User: The target is a MalT-like TPR region domain-containing protein from Pentapetalae, and the binder is a nanobody.

Target: MNIRVYCSRAMGDSAAAINYFEESVEFLTKLPTDDLEITHALSVSLNKIGDLKYYDGDLQAARSYYLRLLGVRRDVIKNNSGVASQVIDIAVSLAKVADVDRILGKDDEAINGFQEAIKLLRVTISEIQRS

Starting design: QVQLQESGGGLVQAGGSLRLSCAASGSISSILIAGWYRQAPGKQRELLASILSGGITTYADSVKDRFTISRDNAKNTVYLQINSLKPEDTAVYYCNSLIRRGSNTIQLYWGQGTQVTVSS

Predicted complex (target, then binder):
Amino acid sequence: MNIRVYCSRAMGDSAAAINYFEESVEFLTKLPTDDLEITHALSVSLNKIGDLKYYDGDLQAARSYYLRLLGVRRDVIKNNSGVASQVIDIAVSLAKVADVDRILGKDDEAINGFQEAIKLLRVTISEIQRS
Amino acid sequence: QVQLQESGGGLVQAGGSLRLSCAASGSISSILIAGWYRQAPGKQRELLASILSGGITTYADSVKDRFTISRDNAKNTVYLQINSLKPEDTAVYYCNSLIRRGSNTIQLYWGQGTQVTVSS
């Protein structure tokens, strides 16, 4: 349900898509936080908003949404080591924040974020889907 | 559909050198992070070197004086120059890359590996 609007390239379509995903985030944050389907849907919505803000050039907003995304994804595995796909999702979220930090001139934060991400990317080939 | 392919491995005498290549093919906007790793039989995969989109490099202490990571963005290729090779450097060498596709889809890819064998 949250994914249908991203295909449009018109400026009004971007704003409508952002509104849609922001409404979804507001709804999802009122639901039980220990439900993995709810945390997955929240992650998808936060990522989509972040990407739309990045595309629009609003890097401070993109950064804020990517930080929320990172927090949600870390919470999923906070009591265990997590499976490879969950660890990779965290590394991707770190890389998105770090890339925005680099563009904003926050070099120390960018380097630290990328370095944390690469440490997570050591997972074996057997633990990663090839396609 | 991105693929990474390592090349440049082989048999070399101790003290020799090799240049490993990790070529990315497919729809790529940019490579955000690339790393070179190795895995000897019965051992854990170890990170040797990394290079970021901004050009910053990092190295494991065990190899920092002998190995050099670099990249050619026009060819979407990351290189590992490995010098002063020792028999203990014998391993399968792997690259990985965190790659941006489209506007901001970011995914991790691994190569299949290239064998480096250092004879004494």

How does the nanobody sit?

Model: It lies against the target's helices. All structures here are computer models, and effects on binding are predicted from them, not measured. Numbering is sequential along each chain, not an antibody scheme.

The binder's Ile33 (CDR1) and Leu52 (CDR2) rest on target Phe114. In CDR3, Leu98 and Leu108 meet target Leu121, while Arg100 forms a salt bridge with target Asp99. Framework residues Arg45 and Trp110 touch target Ile125 and Arg122, respectively.

User: The first trial mutates the binder with Leu52Tyr/Ile56Lys. What happens?

Model: Leu52 touches target Phe114, and Ile56 grazes target Ile111. The variant is predicted to bind far more tightly and becomes the incumbent, the design that further mutations build on. In a shifted pose, Tyr52 contacts target Arg102, Ala110, Ile111 and Phe114 and hydrogen-bonds to Asp107. Lys56 lies against target Ile111 and forms a salt bridge with Asp108. Both plausibly suit a hydrophobic patch with an acidic rim.

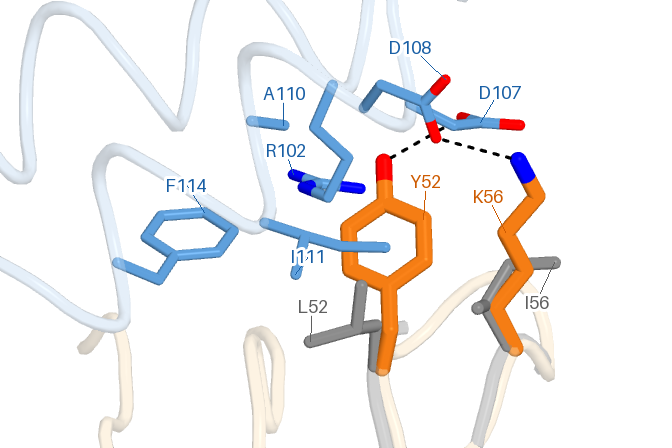
Leu52Tyr/Ile56Lys near target Asp107, Asp108 and Phe114, with the old binder laid onto the new pose, old side chains gray, new ones orange and target residues blue. These views use one predicted model apiece and draw its polar contacts as dashes; the text goes by what most predictions agree on, which may be fewer bonds.

User: What about Leu98Trp/Ile106Val?

Model: Leu98 now sits on target Phe114 and Ile118, and Ile106 on target Ala95 and Lys96. Predicted binding is much weaker, and the variant has no reliable pose. Tryptophan may be too bulky here, while valine may fall short of its partners.

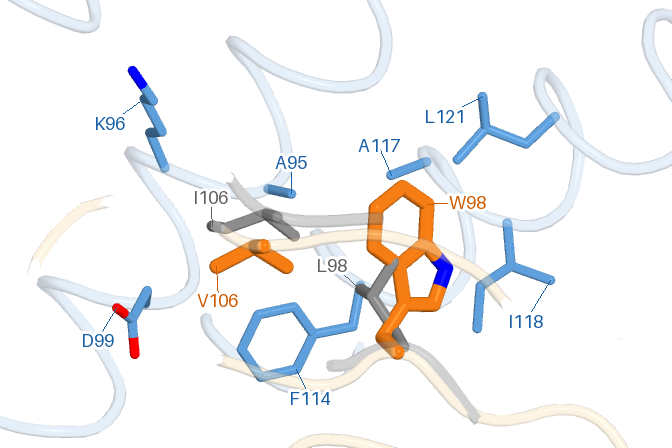
Leu98Trp/Ile106Val overlaid on the incumbent's pose, near target Ala95, Phe114 and Ile118.

User: And Ile33Phe/Tyr52Trp?

Model: Both existing residues touch target Phe114, and Tyr52 also bonds to target Asp107. This pair is predicted to bind far worse. Its placement is uncertain, but two larger side chains could crowd the same patch.

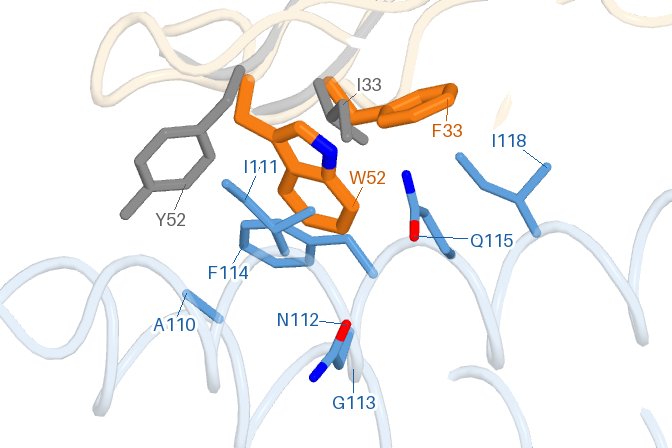
Ile33Phe/Tyr52Trp overlaid on the incumbent's pose, near target Ile111, Phe114 and Ile118.

User: How does Arg100Glu/Leu108Val fare?

Model: Arg100 bonds to target Tyr54 and Asp99, while Leu108 covers target Ile118 and Leu121. The variant is predicted to bind much more weakly. No dependable pose emerges, though glutamate would probably repel target Asp99, and valine offers less hydrophobic surface.

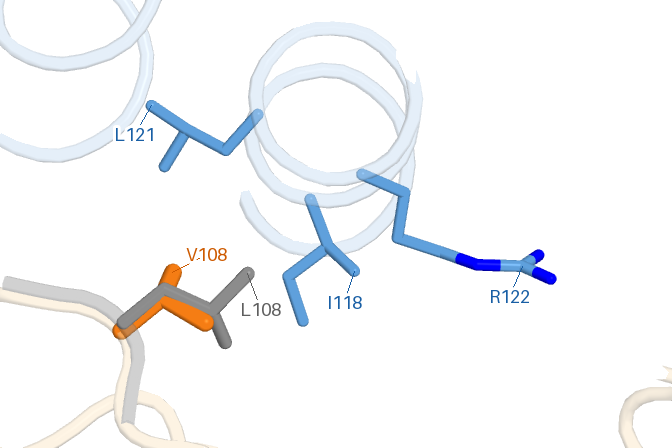
Leu108Val overlaid on the incumbent's pose, near target Ile118, Leu121 and Arg122.

User: What does Lys56Ile/Arg100Leu do?

Model: Lys56 and Arg100 pair with target Asp108 and Asp99, respectively. Predicted binding is far weaker, with the nanobody's position unresolved. Neither replacement can form a salt bridge, which is a likely cause.

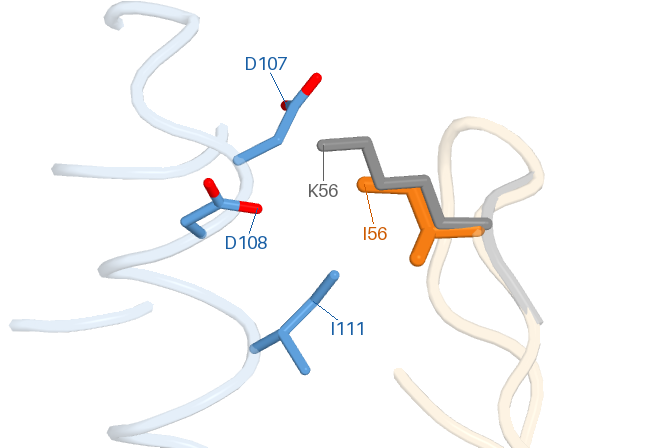
Lys56Ile overlaid on the incumbent's pose, near target Asp108 and Ile111.

User: And Tyr52Phe/Leu108Met?

Model: Tyr52 hydrogen-bonds to target Asp107, and Leu108 rests on target Ile118 and Leu121. The result is predicted to bind much worse and cannot be placed with confidence. The missing hydroxyl may matter, but so may methionine's flexibility.

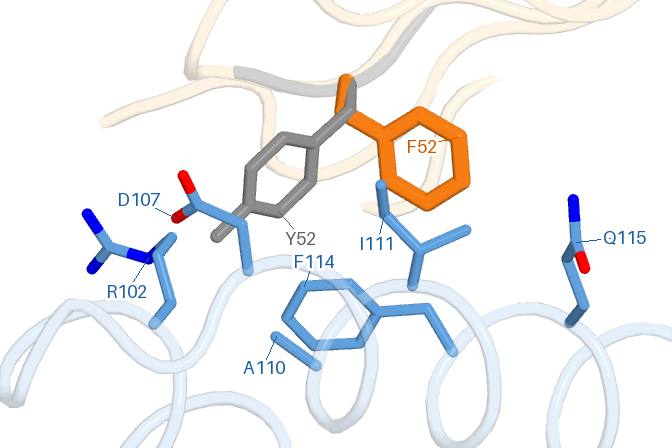
Tyr52Phe overlaid on the incumbent's pose, near target Asp107 and Phe114.

User: What about Leu32Tyr/Gln107Gly?

Model: Leu32 touches target Arg102 and Phe114, whereas Gln107 has no lasting contact. This design is predicted to bind better and becomes the incumbent. Tyr32 keeps both partners and adds a hydrogen bond to target Asp99. Binder Ile33 regains target Ile118, although binder Arg100 leaves target Tyr54. A ring with a polar tip seems to suit this mixed surface, but the glycine could also help by reshaping CDR3.

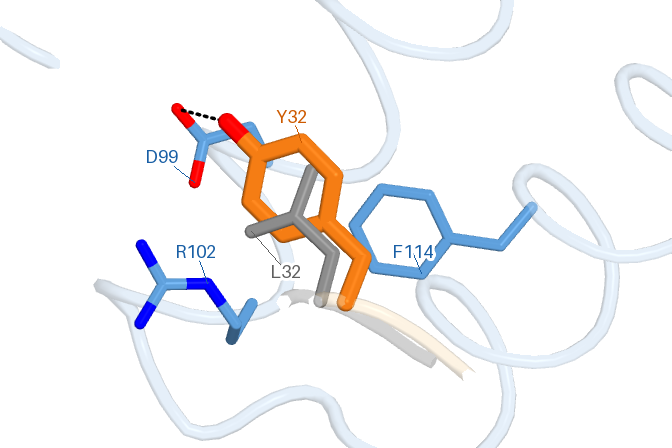
Leu32Tyr with target Asp99, Arg102 and Phe114.

User: How does Tyr32Leu/Ser50Tyr compare?

Model: Tyr32 spans target Asp99, Arg102 and Phe114, and Ser50 brushes target Gln115. Predicted binding is much weaker. Tyr50 settles against target Gln115, but Leu32 keeps only target Phe114, suggesting that the added contact cannot repay the losses.

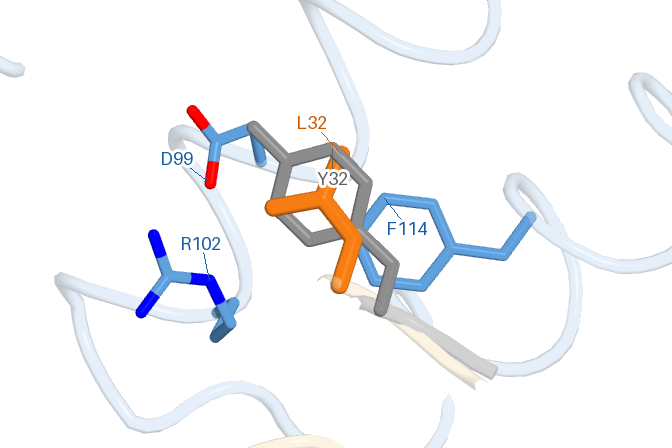
Tyr32Leu with target Asp99, Arg102 and Phe114.

User: And Tyr32Trp/Leu98Tyr?

Model: Tyr32 bonds to target Asp99 and shares target Phe114 with Leu98. The variant is predicted to bind far more weakly. Without a trustworthy pose, crowding by the two larger residues is only a guess.

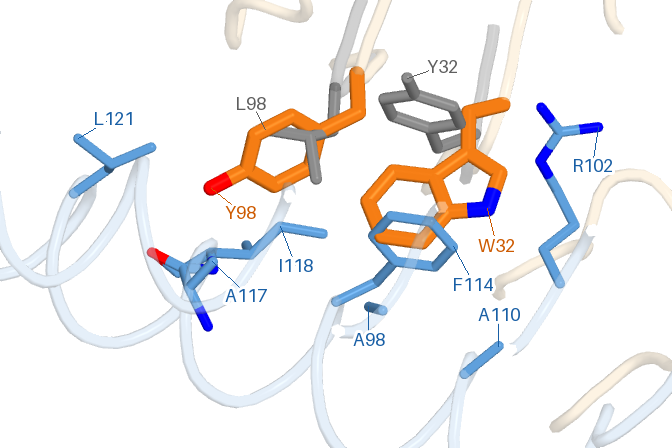
Tyr32Trp/Leu98Tyr overlaid on the incumbent's pose, near target Arg102, Phe114 and Ile118.

User: What happens with Ser53Thr/Leu98Phe?

Model: Ser53 just reaches target Arg102, and Leu98 lies on target Phe114 and Ile118. This pair is predicted to bind much worse. Phe98 adds target Ala95, Ala117 and Leu121, while Thr53 meets target Arg102 and binder Tyr52 loses it. These contacts do not readily explain the drop.

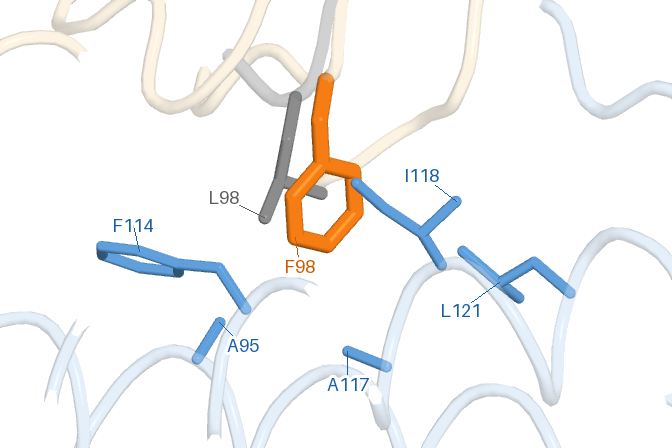
Leu98Phe with target Ala95, Phe114, Ile118 and Leu121.

User: And Ser53Arg/Arg100Ile?

Model: Ser53 skims target Arg102, and Arg100 now bonds to target Tyr55 and Asp99. Predicted binding is far weaker, with no convincing pose. Arg53 might repel target Arg102, and isoleucine cannot keep the salt bridge.

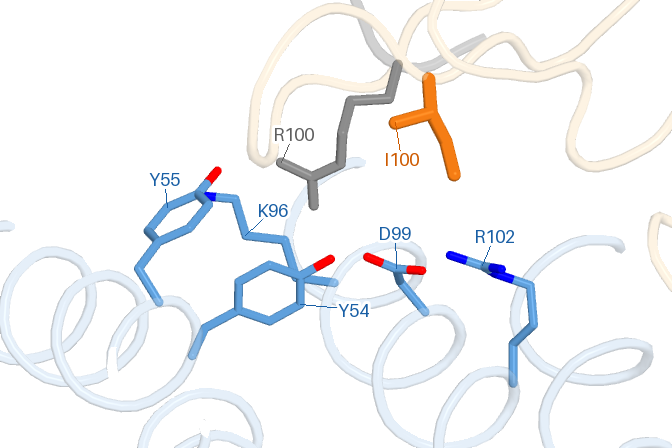
Arg100Ile overlaid on the incumbent's pose, near target Tyr55 and Asp99.

User: What about Leu98Ile/Asn104Lys?

Model: Leu98 contacts target Phe114 and Ile118, while Asn104 lightly touches target Asp51, Tyr55 and Lys96. The nanobody is predicted to bind much more weakly. It adopts a different pose, with Ile98 on target Leu28, Ile38 and Ala41, and Lys104 without a stable partner. Isoleucine's branching, or a positive charge near target Lys96, may disfavor the original site.

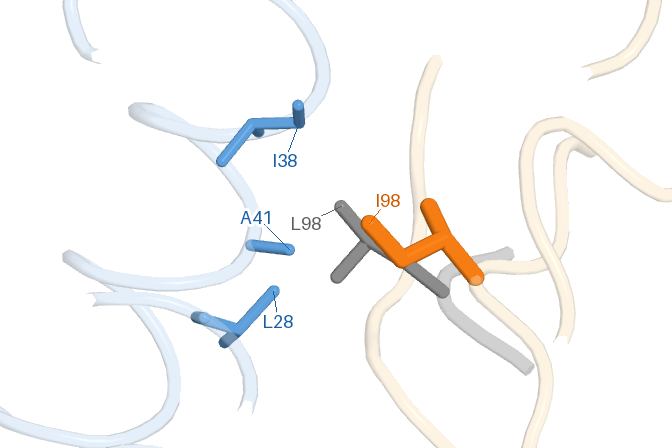
Leu98Ile near target Leu28, Ile38 and Ala41, with the old binder laid onto the new pose.

User: How does Tyr32Leu/Arg100Leu do?

Model: Tyr32 and Arg100 both engage target Asp99. Predicted binding is much weaker, and the pose is uncertain. Leucines offer that carboxylate no polar partner, which probably contributes.

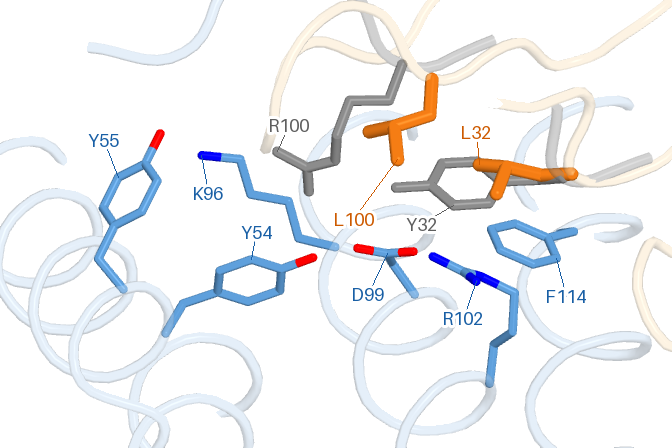
Tyr32Leu/Arg100Leu with target Tyr55, Asp99 and Phe114.

User: And Tyr32Asn/Arg100Lys?

Model: Besides target Asp99, Tyr32 touches target Arg102 and Phe114, and Arg100 bonds to target Tyr55. The variant is predicted to bind far worse. Both new residues still bond to target Asp99, but Lys100 comes close to the positive target Arg102, and binder Ile33 loses target Ile118. Repulsion and the missing ring may outweigh several new hydrogen bonds.

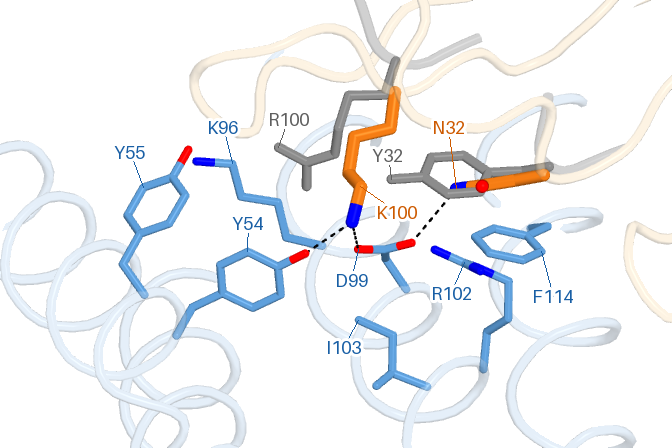
Tyr32Asn/Arg100Lys with target Tyr54, Asp99, Arg102 and Phe114.

User: What does Tyr32Val/Ile106Asp do?

Model: Tyr32 covers target Asp99, Arg102 and Phe114, and Ile106 rests on target Ala95. This design is predicted to bind much more weakly and lacks a reliable placement. Valine's side chain cannot hydrogen-bond, and burying aspartate against alanine is probably costly.

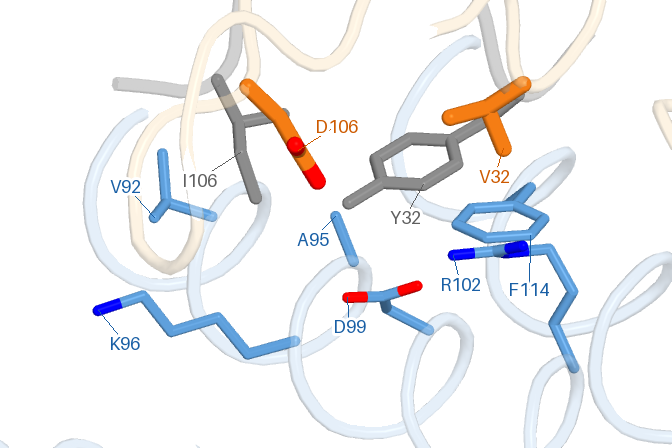
Tyr32Val/Ile106Asp overlaid on the incumbent's pose, near target Ala95, Asp99 and Phe114.

User: And Lys56Ala/Arg100Gln?

Model: Lys56 and Arg100 supply the salt bridges to target Asp108 and Asp99. Predicted binding is far weaker. The pose is unresolved, but removing both charges is a plausible explanation.

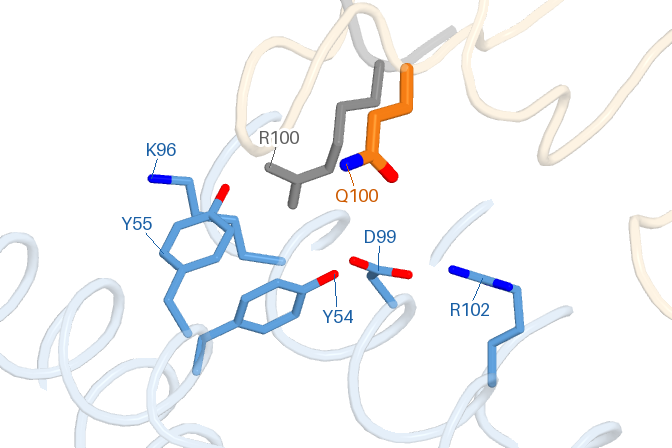
Arg100Gln overlaid on the incumbent's pose, near target Tyr55 and Asp99.

User: How about Tyr32Leu/Tyr52Phe?

Model: These tyrosines hydrogen-bond to target Asp99 and Asp107, respectively. The variant is predicted to bind much worse. In a shifted pose, Phe52 keeps tyrosine's packing partners without its hydrogen bond, and Leu32 touches only target Phe114. The hydroxyls likely matter, though the two effects cannot be separated.

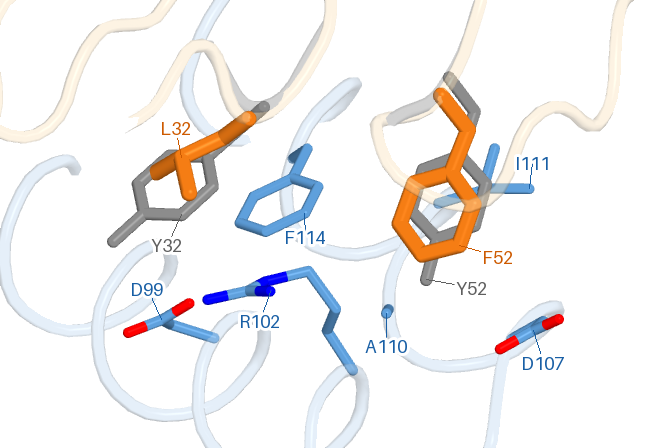
Tyr32Leu/Tyr52Phe with target Asp99, Asp107 and Phe114.

User: And Asn104Gly/Thr105Gln?

Model: Asn104 grazes target Asp51, Tyr55 and Lys96, while Thr105 has no consistent partner. This design is predicted to bind more tightly and becomes the incumbent. Gly104 only brushes target Tyr55, and Gln105 makes no lasting contact. Elsewhere in the binder, Ile33 gains target Gln115, Arg100 regains target Tyr54, and Ser103 loses a backbone hydrogen bond with target Tyr55. The benefit may be indirect, through the loop's shape.

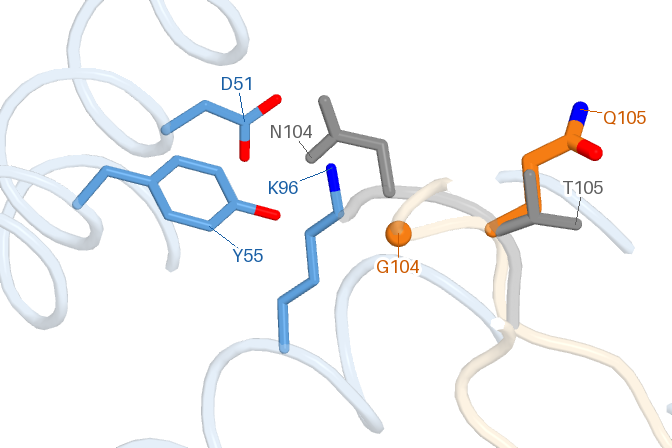
Asn104Gly/Thr105Gln with target Asp51, Tyr55 and Lys96.

User: Which design is best overall?

Model: The one carrying Leu32Tyr/Leu52Tyr/Ile56Lys/Asn104Gly/Thr105Gln/Gln107Gly. It is predicted to bind far better than the start, and its interface is modelled with confidence.

Final design: QVQLQESGGGLVQAGGSLRLSCAASGSISSIYIAGWYRQAPGKQRELLASIYSGGKTTYADSVKDRFTISRDNAKNTVYLQINSLKPEDTAVYYCNSLIRRGSGQIGLYWGQGTQVTVSS

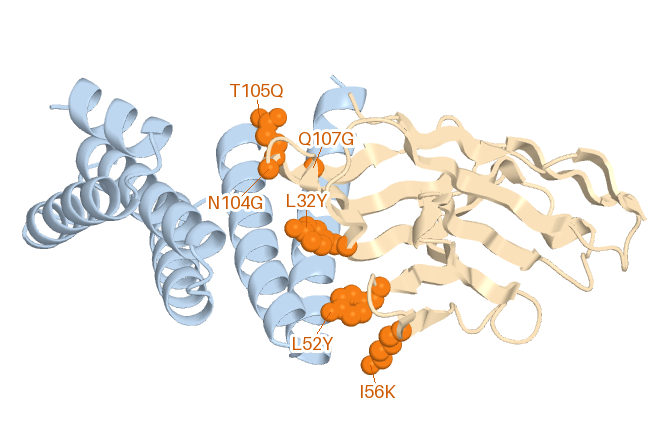
The final complex, with the target pale blue, the binder pale orange and side chains that differ from the start as orange spheres.

User: What does this target want from a binder?

Model: The predictions favor covering the hydrophobic strip of target Ile111, Phe114, Ile118 and Leu121 while pairing with the aspartates beside it. Because the mutations come in pairs, each position's role is an inference.

On the binder, they favor tyrosines at 32 and 52, which rest on target Phe114 and hydrogen-bond to target Asp99 and Asp107. Lys56 and Arg100 add positive charges opposite target Asp108 and Asp99. Medium-sized aliphatic side chains at 33, 98, 106 and 108 complete the packing, and framework Tyr37 and Trp110 lean on target Arg122. Binder positions 104, 105 and 107 make little contact and leave room for adjustment, including glycine at 104 and 107.

The predictions argue against larger rings around target Phe114, replacing the binder's Leu98, stripping the hydroxyls from its Tyr32 and Tyr52, and neutralizing or reversing the charges that face the target's aspartates.